# A nanobody against the acidic helices of a Nocardia MmcQ/YjbR protein

A leucine on a helix rich in acidic residues was the landmark of this site, a hydrocarbon side chain among carboxylates. It belonged to the target, an MmcQ/YjbR family DNA-binding protein from Nocardia, whose sequence here may represent a single domain. The binder was a nanobody of 122 residues. All structures and binding verdicts below came from computation, not from experiment.

Target sequence: MPIFKVAGKLFLTLPEEETSMAVRCPIVDRDELVLAEPAKFWIADHEANNPWVRVRLAALDDREELTAIVTDSWRLAAPRALLEDAGS

Starting nanobody: EVQLQASGGGLVQAGGSLRLSCAASGSISKIVKVAWYRQSPGKERELVAKSLARRTTYADSVKGRFTISNDAAKNTVDLQMNSLKPEDTAVYYCNAKFVRRSGDPVEREDVWGQGTQVTVSS

Folding the sequences together gives this model.
Amino acid sequence: MPIFKVAGKLFLTLPEEETSMAVRCPIVDRDELVLAEPAKFWIADHEANNPWVRVRLAALDDREELTAIVTDSWRLAAPRALLEDAGS
Amino acid sequence: EVQLQASGGGLVQAGGSLRLSCAASGSISKIVKVAWYRQSPGKERELVAKSLARRTTYADSVKGRFTISNDAAKNTVDLQMNSLKPEDTAVYYCNAKFVRRSGDPVEREDVWGQGTQVTVSS
């Protein structure tokens, strides 16, 4: 299973089929995503209390949506010093 | 029971600005997704802007010129349209998904507002 880290913190995994991904997402935002777009997003049973969301890749509208989802997860995992250098 | 009212359309010269507004009324707990679509005669309806989970996305043709914003306290969502072009002429529709107030599991509704005409003259 491919995994992706920034500064030792996991922000992206790809299950074996590589048809979906898991990313960091605040629980409030995750719950809104699943409610609004259940064809794209779901919650894995073992992640119910953790700030992670599952994403069905084929259901995404375009590459820009994919990039935004991954970037948001990366920013949640990145240390503050790296975010300040990259964003400011 | 939930209703959307779109307003703010009109005639404007190229380079001008308009602000469309989409107001929600009825018994709702919160809006979870808002989108603006437009349709020109003879063409299919296209997504213009979407707001979901505090992220906004825009069609390439309007990026940098249009801005979606909301007032969660009043359940309104606006579309600020700047640097308008004749190609932006269309009927604009708002669409939203809501969480209804309930004692049972959360229910969602997908609601459309009436269209508002935007005409941009050259």

Residues are numbered sequentially along each chain, not by an antibody scheme. In the starting model, the target's Leu35 was surrounded by the nanobody's Val32, from CDR1, and Val99, Val106 and Arg108, from CDR3. CDR2 lay against the target's Leu33 and reached toward a second helix, bearing Ala68 and Asp72. Salt bridges joined basic residues of CDR1 and CDR2 to the target's acids.

In each round, a script made one or two mutations in the working design, the best nanobody so far, and the variant was compared with it.

## 1. Ala53 to Tyr and Arg54 to Tyr

With the neighbouring CDR2 residues Ala53 and Arg54 both mutated to Tyr, computed binding went down. Ala53 had fitted against the target's Asp29 and Leu33, while Arg54 had formed a salt bridge with Asp29. The variant could not be placed on the target with confidence. Crowding at position 53 and loss of charge at 54 were both plausible causes, and the pair was discarded.

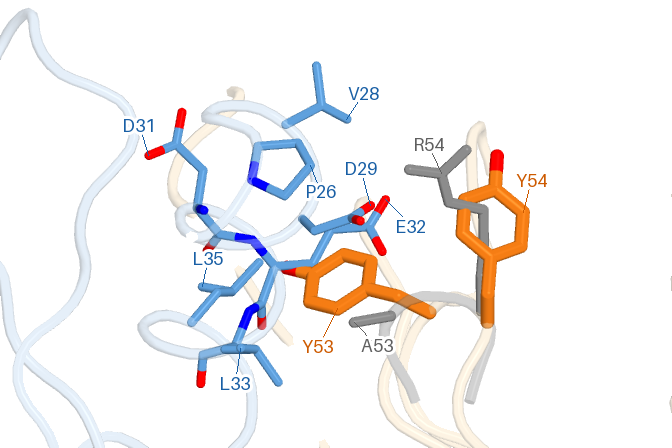
Ala53 to Tyr and Arg54 to Tyr, overlaid on the earlier pose near target Asp29, Glu32 and Leu33, with old side chains gray, new ones orange and target residues blue. Each close-up shows one of several predicted models, with close polar atoms joined by dashes; the description keeps to bonds found in a majority of the models.

## 2. Arg55 to Gln and Arg108 to Gln

Mutating Arg55 to Gln in CDR2 and Arg108 to Gln in CDR3 gave a variant that scored below the working design. Arg55 had rested on the target's Ala68 and paired with Asp72; Arg108 had lain across Leu35 and Pro38. Glutamine can form hydrogen bonds but is shorter and uncharged. No reliable pose emerged, and the cost could not be divided between the mutations.

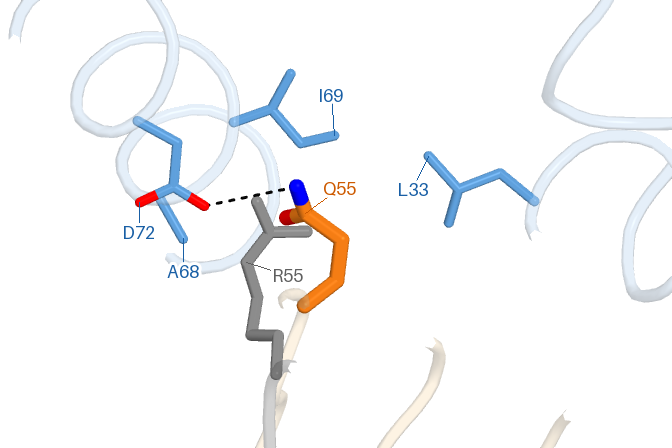
Arg55 to Gln, shown with target Leu33, Ala68, Ile69 and Asp72.

## 3. Val32 to Leu and Arg54 to Tyr

The predicted effect of Val32 to Leu in CDR1, together with Arg54 to Tyr, was negative. Val32 had touched the target's Leu35, and Arg54 had paired with Asp29, but the variant's position was too uncertain to read new contacts. Tyr54 had now appeared in two unfavourable pairs, which cast suspicion on it without isolating it.

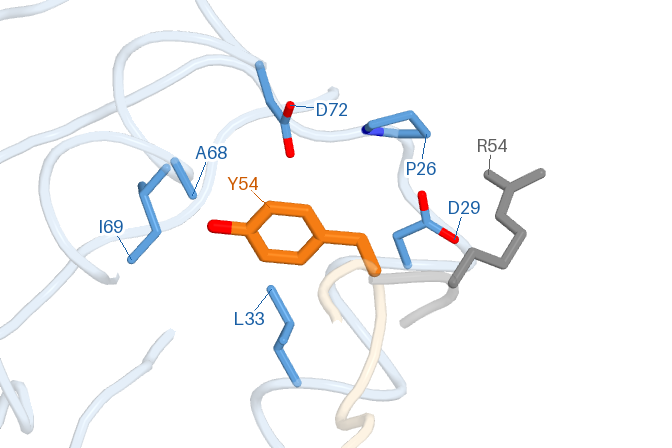
Arg54 to Tyr, superimposed on the earlier pose beside target Pro26, Asp29 and Asp72.

## 4. Val32 to Glu

Val32 to Glu, made alone, was inferior by the score. The valine had offered a nonpolar surface to the target's Leu35, and with glutamate the model found no convincing arrangement. A carboxylate is a poor partner for leucine, and the acidic residues along the same target helix may also have repelled it.

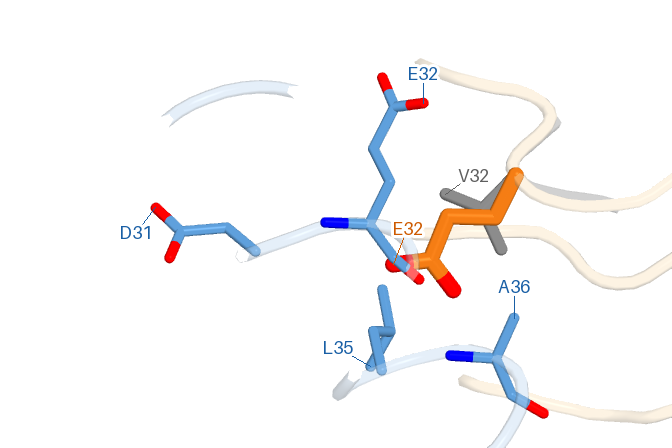
Val32 to Glu, overlaid on the earlier pose with target Asp31, Glu32, Leu35 and Ala36.

## 5. Arg55 to Gly

Computed binding fell when Arg55 was mutated to Gly. Removing the side chain took away both the contact with the target's Ala68 and the salt bridge to Asp72, and the predicted complex became unreliable. The position apparently needed a substantial side chain, although glycine may also have loosened the loop.

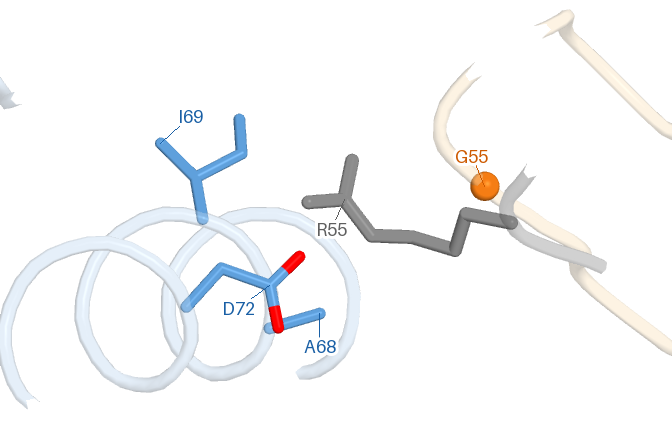
Arg55 to Gly, superimposed on the earlier pose near target Ala68, Ile69 and Asp72.

## 6. Val106 to Ser

Val106 to Ser, in CDR3, left computed binding about level. The valine had leaned on the target's Leu35, whereas the serine made no consistent contact. That contact therefore seemed peripheral, perhaps because other nanobody residues also covered the leucine. With nothing gained, Val106 stayed.

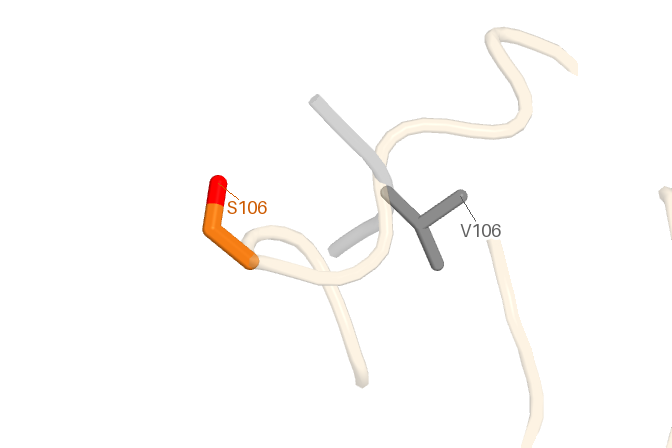
Val106 to Ser, with the old binder overlaid on the new pose and no target residue near enough to be drawn.

## 7. Lys30 to Arg and Arg108 to Ser

Lys30 to Arg in CDR1, combined with Arg108 to Ser, scored about the same as the working design. Arg30 kept the salt bridge to the target's Glu32, though not the lysine's close packing against it. Ser108 only grazed Leu35 and no longer reached Pro38. Elsewhere, the nanobody's Lys50 gained a salt bridge to the target's Glu65. Gains and losses may have cancelled, or each may have been small. Neither mutation was kept.

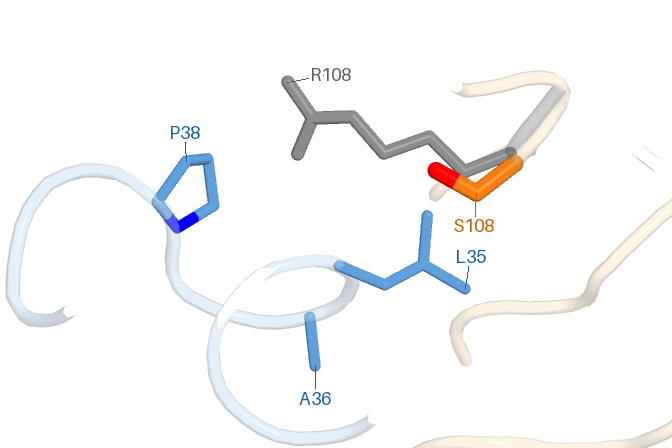
Arg108 to Ser, shown with target Leu35, Ala36 and Pro38.

## 8. Val32 to Ile

The predicted effect of Val32 to Ile was neutral. Isoleucine preserved the contact with the target's Leu35 and extended it to Ala36. Unlike glutamate, it retained the branched, nonpolar character of valine, which probably explained the tolerance. The extra contact brought no evident advantage, so Val32 remained.

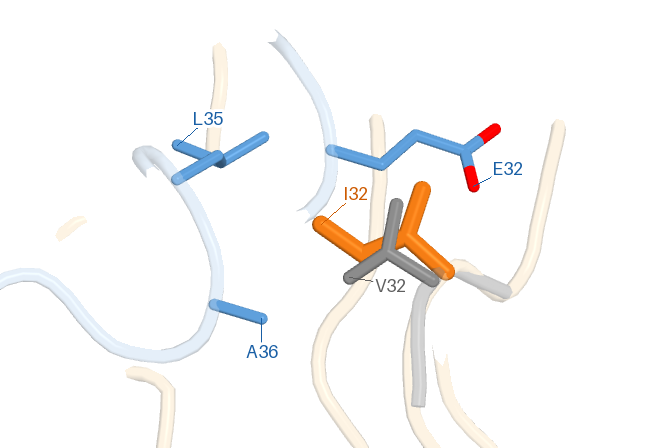
Val32 to Ile, shown with target Glu32, Leu35 and Ala36.

## 9. Lys30 to His and Arg55 to Gln

A variant carrying Lys30 to His and Arg55 to Gln was inferior by the score. The original residues had formed salt bridges with the target's Glu32 and Asp72, respectively. Histidine is mostly neutral at physiological pH and glutamine is uncharged, so neither was likely to replace those interactions. The pose was uncertain, and neither mutation could be singled out.

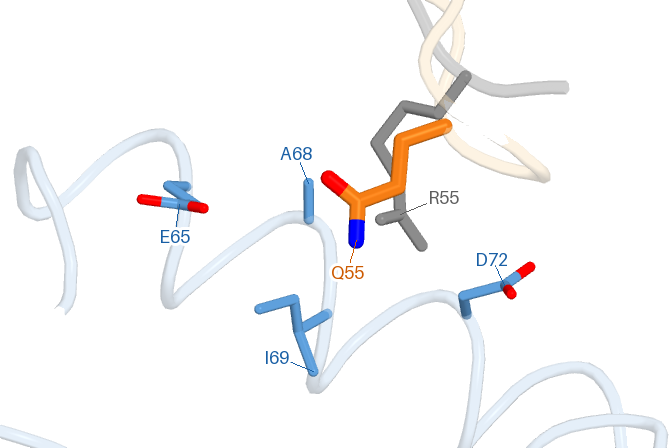
Arg55 to Gln, shown with target Glu65, Ala68, Ile69 and Asp72.

## 10. Leu52 to Phe

Leu52 to Phe, in CDR2, sent computed binding down. The leucine had nestled among the target's Leu33, Ala36 and Glu37; the phenylalanine variant yielded no trustworthy pose. Since both side chains are hydrophobic, shape was the likelier problem, with a rigid ring fitting poorly where a branched chain had sat.

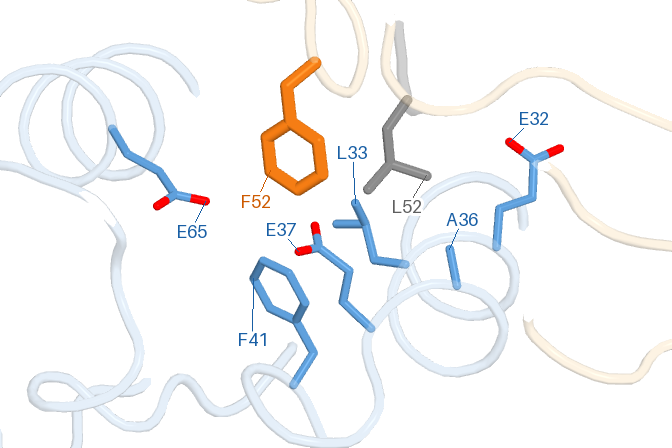
Leu52 to Phe, shown with target Leu33, Ala36, Glu37 and Phe41.

## 11. Leu52 to Tyr

Leu52 to Tyr also scored below the working design. Again the leucine's fit against the target's Leu33, Ala36 and Glu37 gave way to an ill-defined complex. Adding a hydroxyl did not rescue the ring, and the two results together suggested too little room for an aromatic side chain.

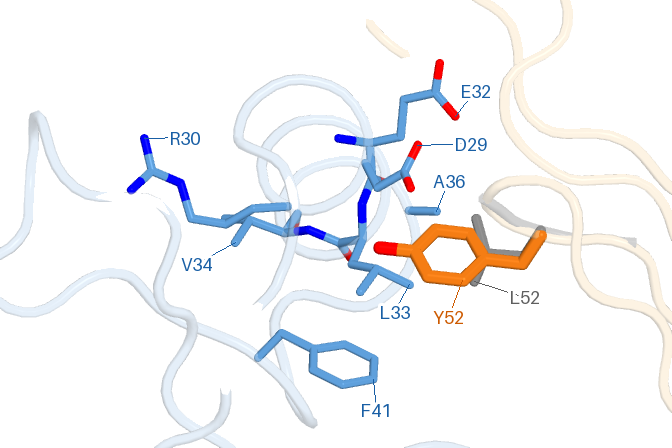
Leu52 to Tyr, overlaid on the earlier pose among target Leu33, Ala36 and Phe41.

## 12. Arg55 to Phe

With Arg55 mutated to Phe, computed binding went up sharply. The salt bridge from this position to the target's Asp72 was gone, but the ring lay against Leu33, Ala68, Ile69 and Asp72, spanning the two helices. The neighbouring Arg54 settled against the target's Pro26, Asp29 and Asp72, and formed salt bridges with both aspartates. In exchange, the nanobody's Lys33 and Leu52 lost touch with Ala36, and Lys50 lost its bridge to Glu37.

Position 55 evidently faced a largely hydrophobic patch, which a ring could cover better than arginine and which glycine or glutamine would leave poorly filled. Because Arg54 now paired with Asp72, that acid still had a partner. This variant became the working design.

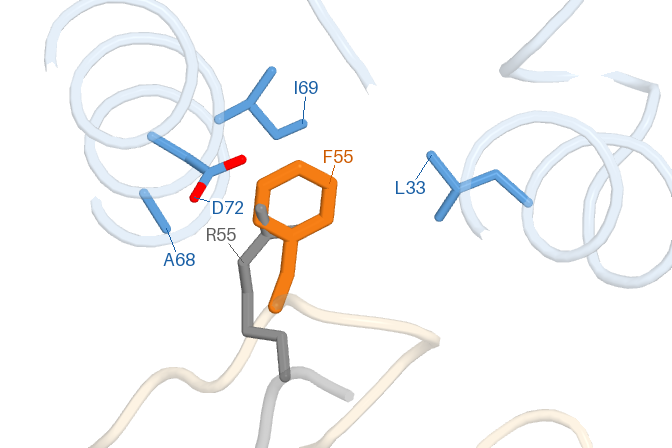
Arg55 to Phe, shown with target Leu33, Ala68, Ile69 and Asp72.

## 13. Arg54 to Tyr

Arg54 to Tyr, now made alone, scored far below the Phe55 working design. The arginine had lain against the target's Pro26 while bridging Asp29 and Asp72, and without it no dependable pose was found. A neutral ring presumably could not satisfy the paired carboxylates. An aromatic side chain suited position 55 but not its immediate neighbour.

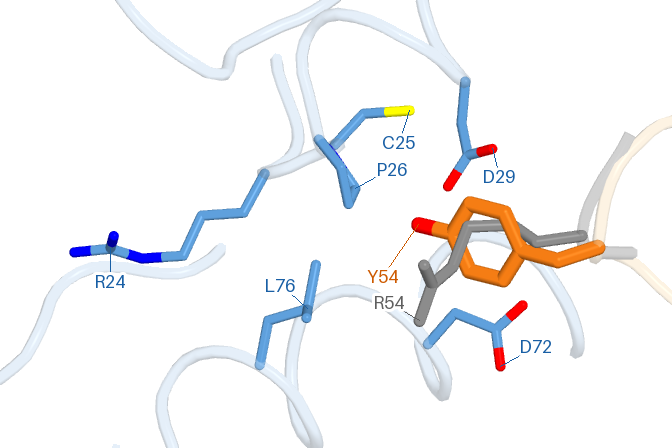
Arg54 to Tyr, shown with target Pro26, Asp29, Asp72 and Leu76.

## 14. Arg54 to Pro

For Arg54 to Pro, the predicted effect was negative. Proline touched the target's Cys25, Asp29, Leu33 and Asp72 but could form no salt bridges. The rest of the loop adjusted: Phe55 gained the target's Phe41 and lost Ala68, while Ala53 lost Leu33. The compact ring seemed easier to accommodate than tyrosine, yet its packing apparently did not repay the missing charge.

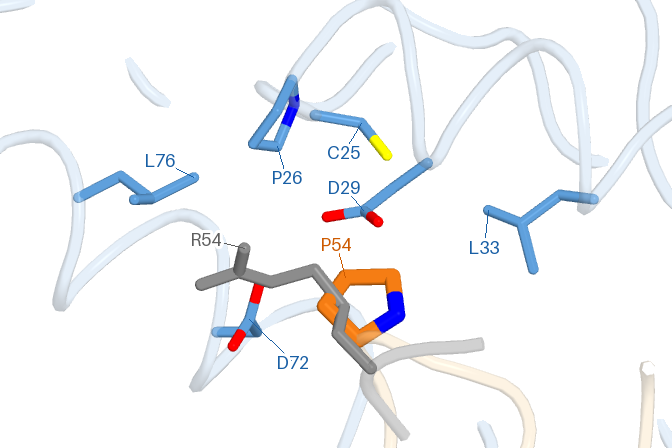
Arg54 to Pro, shown with target Cys25, Asp29, Leu33 and Asp72.

## 15. Lys33 to Arg and Phe55 to Tyr

Lys33 to Arg in CDR1, together with Phe55 to Tyr, was superior by the score. Lys33 had paired with the target's Glu37 and Asp61 but also sat near the like charge of Lys40. Arg33 kept only the bridge to Glu37 and avoided that close approach. Tyr55 retained the contacts with the target's Leu33, Ile69 and Asp72 and traded Ala68 for Phe41, while Arg54 additionally reached Leu76.

Reduced repulsion, a better-seated ring or both could have accounted for the gain. Both mutations entered the working design.

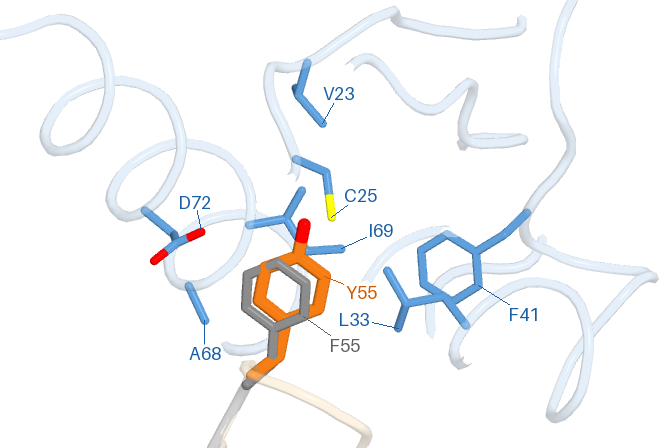
Phe55 to Tyr, shown with target Leu33, Phe41, Ile69 and Asp72.

## 16. Lys50 to Tyr

Computed binding went down with Lys50 to Tyr, in CDR2. The lysine had formed salt bridges with the target's Asp61 and Glu65, despite lying close to Lys40. Tyrosine removed that like-charge pairing and both touched and hydrogen-bonded to Glu65. The salt bridges were apparently worth more than the new contact and the relief from repulsion, so Lys50 was retained.

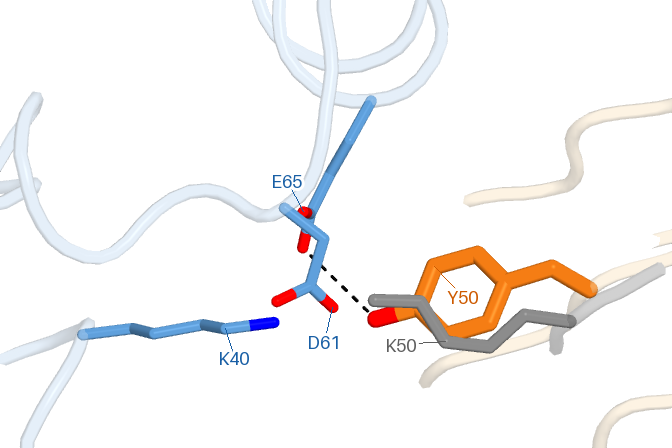
Lys50 to Tyr, shown with target Lys40, Asp61 and Glu65.

## 17. Ala53 to Tyr and Tyr55 to His

Ala53 to Tyr, paired with Tyr55 to His, had a strongly negative predicted effect. Ala53 had sat against the target's Leu33, and Tyr55 had covered Leu33, Phe41, Ile69 and Asp72. The variant had no well-defined placement. Tyrosine may have been too bulky at 53, or histidine too small and polar at 55; neither was tested alone.

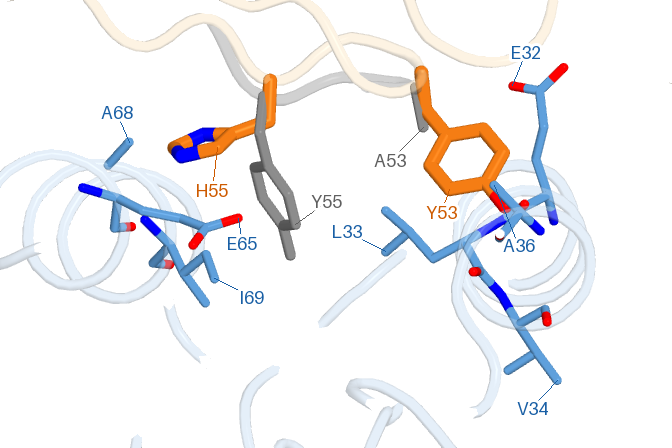
Tyr55 to His and Ala53 to Tyr, superimposed on the earlier pose near target Leu33, Ala68 and Ile69.

## 18. Lys97 to Arg

The mutation Lys97 to Arg, in CDR3, scored above the working design. Both side chains hydrogen-bonded to the backbone of the target's Ala36, and the nanobody's Val32 regained contact with Leu35. Arginine's broad guanidinium group may have engaged the backbone carbonyl more favourably, but the contacts changed too little to explain the gain fully. Arg97 was carried forward.

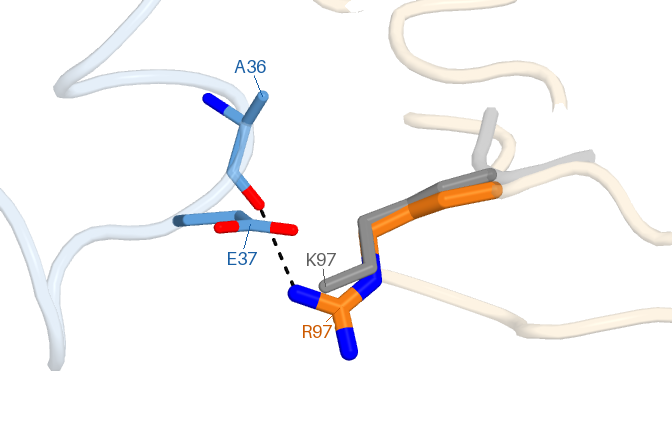
Lys97 to Arg, shown with target Ala36 and Glu37.

## 19. Arg54 to Glu

Arg54 to Glu was far inferior by the score. The arginine had lain along the target's Pro26 and Leu76 and formed salt bridges with Asp29 and Asp72. The glutamate variant could not be docked with any certainty. Reversing the charge probably turned attraction into repulsion, in keeping with the poorer predictions for tyrosine and proline. Arg54 was kept.

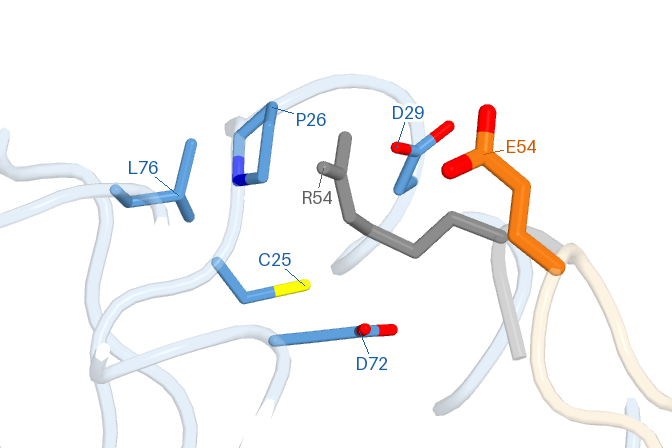
Arg54 to Glu, shown with target Pro26, Asp29, Asp72 and Leu76.

## The final design and what the target favoured

The best design was the one from round 18, which differed from the start by Lys33 to Arg, Arg55 to Tyr and Lys97 to Arg. Its computed binding was far above that of the starting nanobody, although the modelled interface was only moderately confident.

Final nanobody: EVQLQASGGGLVQAGGSLRLSCAASGSISKIVRVAWYRQSPGKERELVAKSLARYTTYADSVKGRFTISNDAAKNTVDLQMNSLKPEDTAVYYCNARFVRRSGDPVEREDVWGQGTQVTVSS

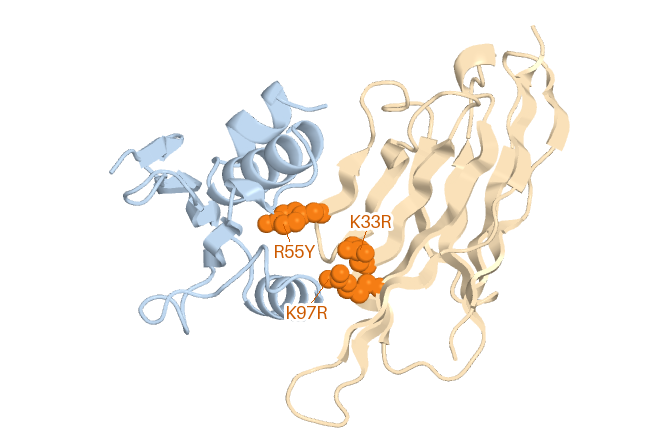
The final complex, with the target pale blue, the nanobody pale orange and the side chains that differ from the start as orange spheres.

The predictions favoured an interface carried by CDR2. Position 55 called for phenylalanine or tyrosine over the hydrophobic patch around the target's Leu33 and Ile69, and position 54 for arginine between Asp29 and Asp72. Leucine at 52 suited the space beside the target's Leu33 and Glu37, and lysine at 50 suited Asp61 and Glu65. Alanine was the safer choice at 53, though its only replacement came in paired mutations.

Outside CDR2, the models favoured valine or isoleucine at 32, against the target's Leu35, and arginine at 97, toward the backbone of Ala36. Arginine at 33, facing Glu37, was supported only jointly with Tyr55. Positions 106 and 108 appeared more forgiving. The predictions argued against acidic side chains at 32 or 54, aromatic rings at 50, 52 or 54, and any mutation that stripped the positive charge from 54 or left the patch beneath 55 uncovered.